A phenylalanine near the N-terminus marks one end of the binding site on the target, an Activator of Hsp90 ATPase homologue 1/2-like C-terminal domain-containing protein from Acidobacteriota. From there the site runs along a strand and a neighbouring helix.

Target sequence: MRFDVTRSATLQIKIESDAAHIFEYLSDATKLSLWFPDQAVFEPQIGGRYHFRWKETAGLWSGVVTDFVRGSTLAFTWRPPDEPYETNVRFRLIPQSSETVVELTHSGFTSSGSLDKAIEAWRFYLQNLKSVMEEATDLRGRSNKRRSPAPVRPRRQRKAKA

Starting minibinder, 94 residues: MSRIRERSVPVTFRYLGEEIPGRLNVRLDPDEETITAPPRFTFERDGILITIDAEDVEDDADGLEIFLPGSGSPVRLPLSIFEDDSDVVAEFIR

All structures and binding effects here are calculated, and confirming them would take experiments.

Binder L49 and T51 pair backbones with target Q12 and T10, as do binder E55 and V57 with target F3 and M1. Binder I48, I50 and I52 cover a patch that includes target L11, I13 and I119. Each mutant is made from, and compared with, the best binder so far, called the template.

## Mutant 1: L16R

Binder loop residue L16 rests against target D116. With L16R, predicted affinity is essentially unchanged, and the template stays. The arginine forms a salt bridge with D116, probably too exposed to water to add much.

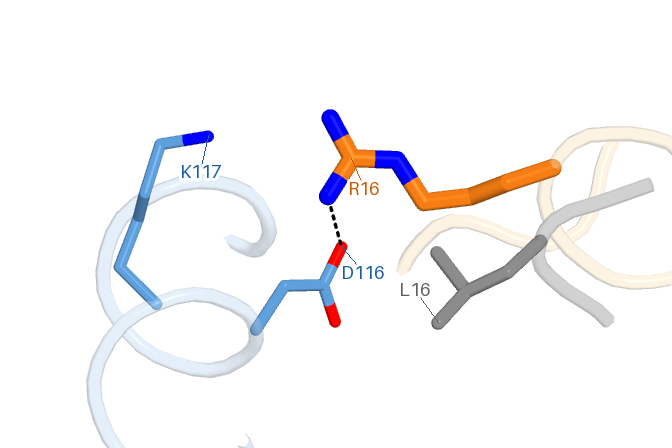
L16R beside target D116 and K117, with the old side chain gray, the new one orange and target residues blue. Only one of the repeated predictions is pictured each time, with dashes for its possible hydrogen bonds; a bond that most other predictions lack is treated as absent in the text.

## Mutant 2: Y15H+R45E+A54F

Binder strand residues Y15 and R45 meet the helix, hydrogen-bonding to target D116 and lying against the like-charged target R123, respectively, while loop residue A54 grazes target F3. Predicted affinity decreases sharply. E45 gains a salt bridge to R123, but H15 loses the hydrogen bond and F54 finds no lasting contact. Either loss may outweigh the charge pairing.

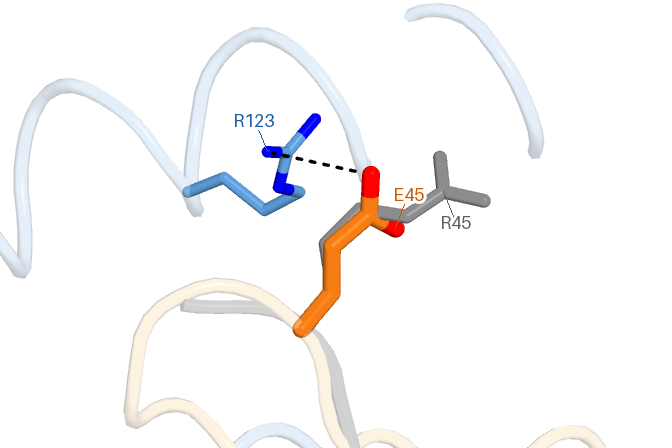
R45E beside target R123.

## Mutant 3: D53P+D56S+V57A

On the binder's pairing strands, D53 hydrogen-bonds to target S8, D56 to the backbone of target R2, and V57 touches target F3 while pairing with M1. Predicted affinity increases, and this mutant becomes the template. P53 and S56 give up those hydrogen bonds, whereas A57 keeps the valine's contacts. Binder A54 now sits against F3, so smaller neighbours may permit a closer fit, but no single mutation can be credited.

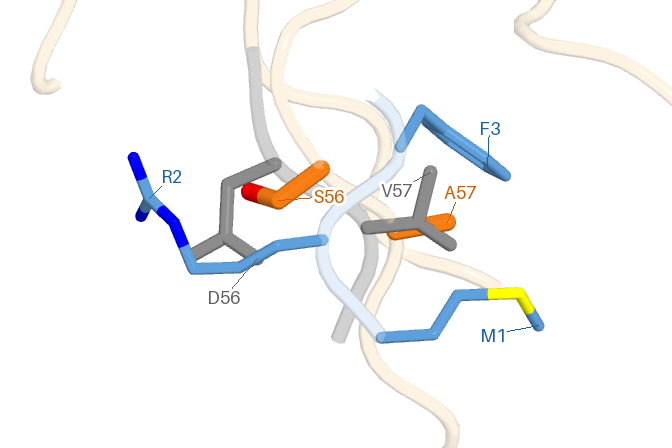
V57A and D56S with target M1, R2 and F3.

## Mutant 4: L49V+A54G+E55L

Binder L49 pairs with target Q12, A54 contacts target F3, and E55 forms salt bridges with target R2 and R7. The combination decreases predicted affinity. Backbone pairing survives, but L55 cannot form the salt bridges and G54 only brushes F3. Lost charge pairing and looser packing are both plausible causes.

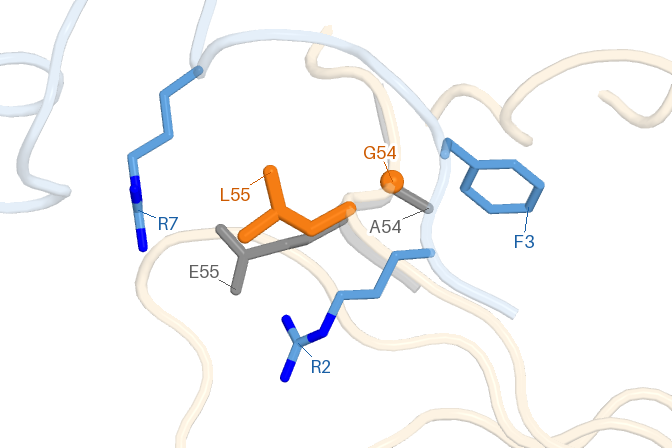
E55L and A54G with target R2, F3 and R7.

## Mutant 5: S56L

Binder S56 lies lightly against target M1, R2 and F3. Leucine here decreases predicted affinity. It makes no stable contact, and binder E55 loses its backbone bond to F3. Binder P39 and I52 also separate from target F3 and I119, respectively, suggesting that the larger hydrophobic side chain shifts the binder.

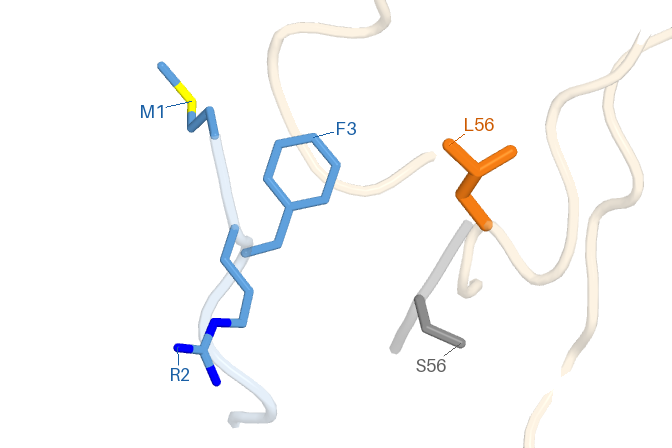
S56L with target M1, R2 and F3.

## Mutant 6: A54R

The methyl group of binder A54 sits against target F3. A large decrease in predicted affinity follows A54R. The arginine only skims target V5, while binder A57 parts from F3 and P69 from target R7 and L115. A long, charged side chain apparently does not fit this nonpolar corner.

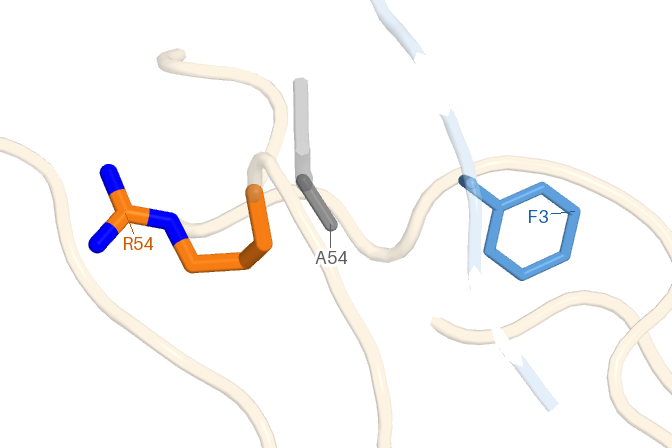
A54R beside target F3.

## Mutant 7: Y15H+I48E+G70Q

Binder Y15 hydrogen-bonds to target D116, I48 nestles among target L11, I13, R123 and Q127, and loop residue G70 just reaches target S112. Predicted affinity decreases steeply. The complex cannot be modelled reliably, so the new contacts are unknown. Placing a charge in the hydrophobic seat of I48 is the likeliest cause, although that mutation is not tested alone.

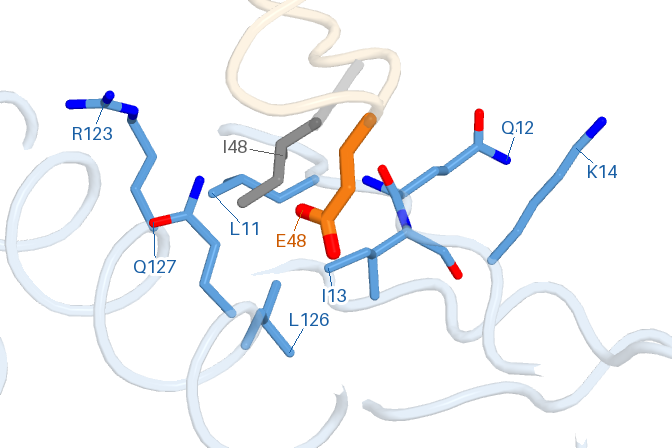
I48E, laid onto the earlier design's pose, with target residues including L11, I13, R123 and Q127.

## Mutant 8: Y15N+P69D+G70Y

Binder Y15 and G70, by target D116 and S112, change together with P69, a loop residue lying on target R7 and L115. The result is a decrease in predicted affinity. D69 adds a salt bridge to R7 and Y70 reaches target D116 and I119, but binder N15 and L16 lose touch with D116. That loss may exceed what the new contacts supply.

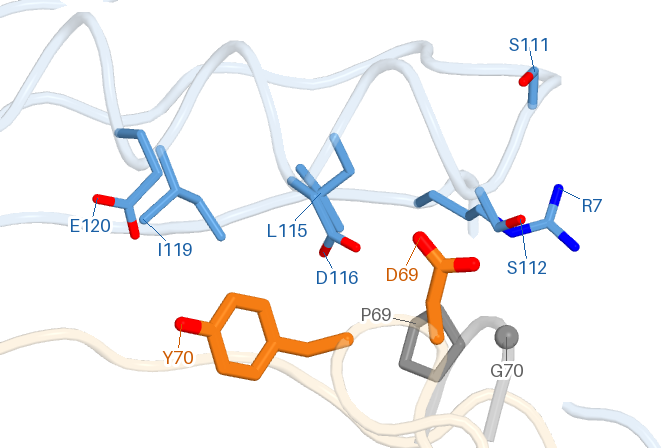
P69D and G70Y with target residues including R7, S112, L115, D116 and I119.

## Mutant 9: P69D

P69D alone replaces the proline resting on target R7 and L115. Predicted affinity holds about level, so the template is retained. D69 only grazes target R7 and S112, but the backbone of binder L68 gains a hydrogen bond to R7, possibly compensating. The preceding decrease therefore probably involves Y15N or G70Y.

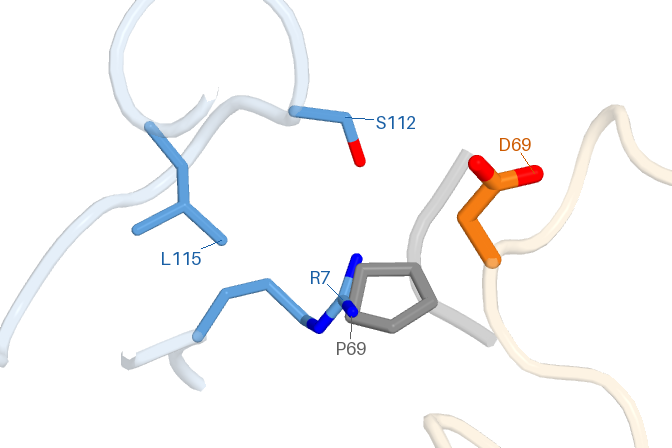
P69D with target R7, S112 and L115.

## Mutant 10: I35V+P38S+A57V

Binder strand residues I35 and A57 and loop residue P38 all contact target F3. Predicted affinity hardly moves, and the mutations are not kept. V35 preserves its contact, while S38 and V57 touch the target only faintly and the backbone bond to target M1 disappears. The contacts do not explain why this costs so little.

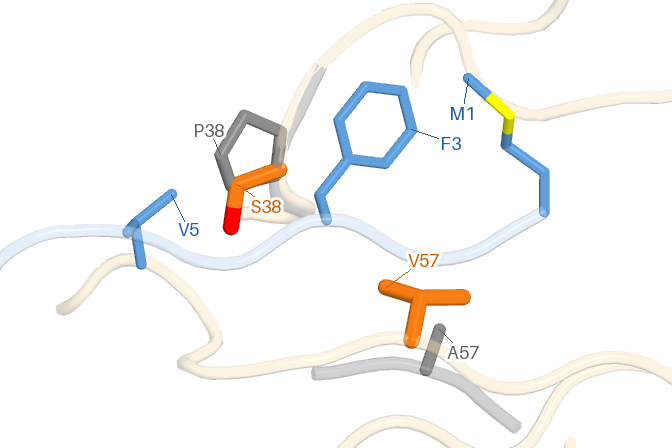
A57V and P38S with target M1, F3 and V5.

## Mutant 11: L16K+G47N+E58K

Binder L16 contacts target D116, loop residue G47 skims target Q12 and I13, and strand residue E58 just meets target M1. There is no appreciable change in predicted affinity, and the template stands. K16 forms a salt bridge with D116, N47 remains peripheral and K58 has no persistent partner. Again, an ion pair at position 16 seems to add little.

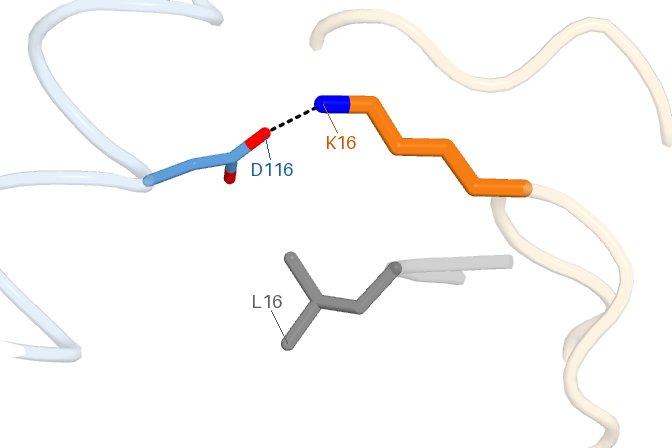
L16K beside target D116, with the old binder laid onto the new pose.

## Mutant 12: L16R

L16R recurs on the current template, where the leucine still touches target D116. Predicted affinity stays much the same, and leucine is retained. This time arginine lies against D116 without a salt bridge, apparently exchanging one modest contact for another.

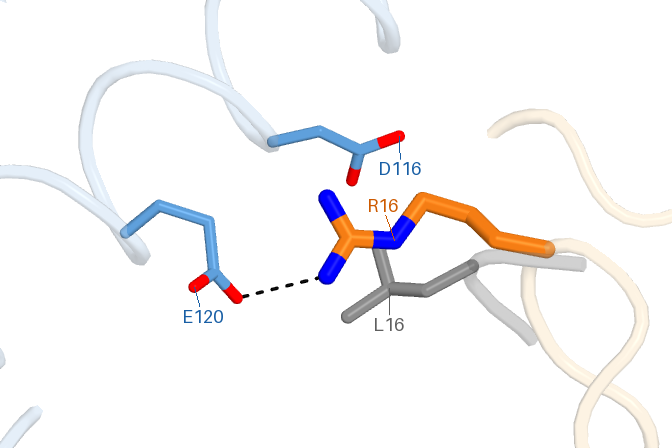
L16R with target D116 and E120.

## Mutant 13: G70V

Binder G70 has no side chain and only marginal contact with target S112. Valine increases predicted affinity, so G70V joins the template. V70 settles against target L115, and neighbouring binder S71 now hydrogen-bonds to target D116 through its backbone and side chain. The branched residue probably adds hydrophobic contact while steadying the loop against the helix.

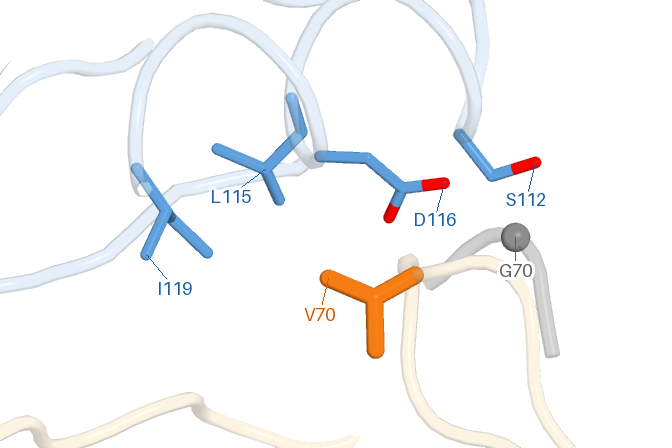
G70V with target S112, L115, D116 and I119, with the old binder laid onto the new pose.

## Mutant 14: V26I+I52V+G72D

Binder I52 contacts target I119, whereas strand residue V26 and loop residue G72 have no regular target partner. Together the mutations decrease predicted affinity. The shorter V52 scarcely reaches I119, and binder S71 loses its bonds to target D116, although P69 gains a backbone bond to target S112. Reduced packing may be responsible, or D72, still out of contact, may disturb the loop.

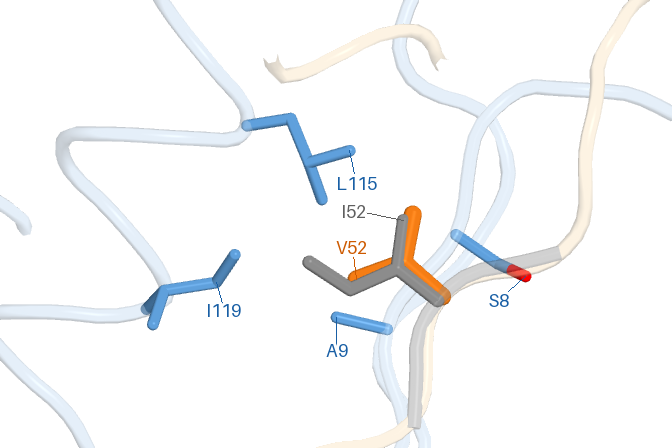
I52V with target S8, A9, L115 and I119.

## Mutant 15: P69Y

Binder P69, now next to V70, lies on target R7 and L115. With tyrosine, predicted affinity decreases greatly. Y69 touches the same residues, so the contacts offer no explanation. Since aspartate is tolerated on the earlier template, bulk is a likelier problem than the loss of proline itself.

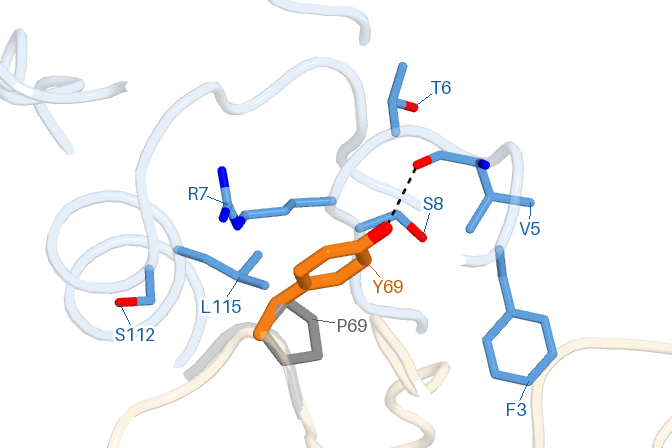
P69Y with target residues including R7, S112 and L115.

## Mutant 16: R45Y+I52L+E55D

Binder R45 lies against target R123, I52 contacts target I119, and E55 forms a salt bridge with target R7. Predicted affinity decreases for this set. Y45 keeps its contact without the like charge, and D55 keeps the salt bridge and backbone bond, but L52 moves from I119 to target A9. As in mutant 14, losing I119 is a plausible cause that is not isolated.

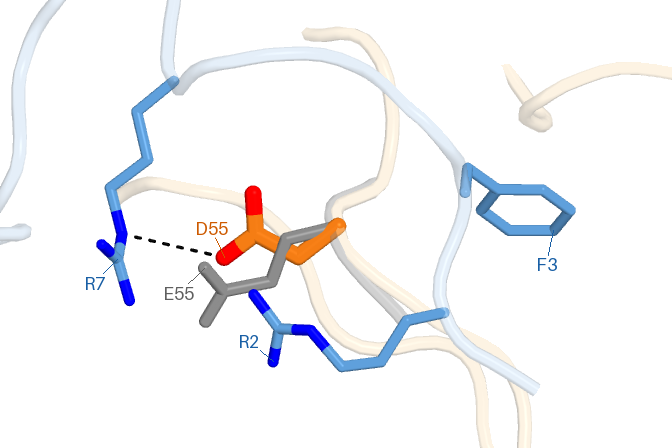
E55D with target R2, F3 and R7.

## The resulting design

The best design is mutant 13, which carries D53P+D56S+V57A+G70V and shows a large increase in predicted affinity over the start. Its interface is modelled with confidence.

Final sequence: MSRIRERSVPVTFRYLGEEIPGRLNVRLDPDEETITAPPRFTFERDGILITIPAESAEDDADGLEIFLPVSGSPVRLPLSIFEDDSDVVAEFIR

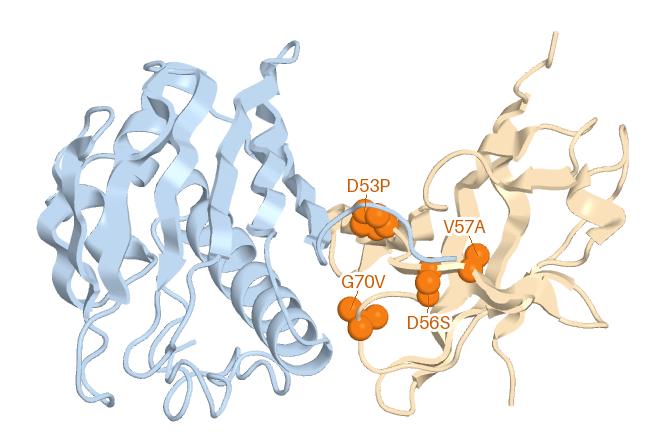
The final complex, with the target pale blue, the binder pale orange and side chains that differ from the start as orange spheres.

## What the target wants

The predictions favor a binder that pairs its backbone with the target's N-terminal segment through positions 49, 51, 55 and 57, and covers target L11, I13 and I119 with isoleucines at 48, 50 and 52. Around target F3, they favor small residues at 54 and 56, supported by the more tolerant positions 35, 38 and 57. Acidic residues at 46 and 55 complement target R123 and R7. Against the helix, the preferred loop has a compact residue at 69, valine at 70 for target L115, and serine at 71 for target D116.

The predictions disfavor bulk at 54, 56 and 69. On weaker evidence from combined mutations, they also disfavor a charge at 48 and replacement of Y15, I52 or E55. A positive charge at 16 brings no evident gain in predicted affinity, even when it forms a salt bridge.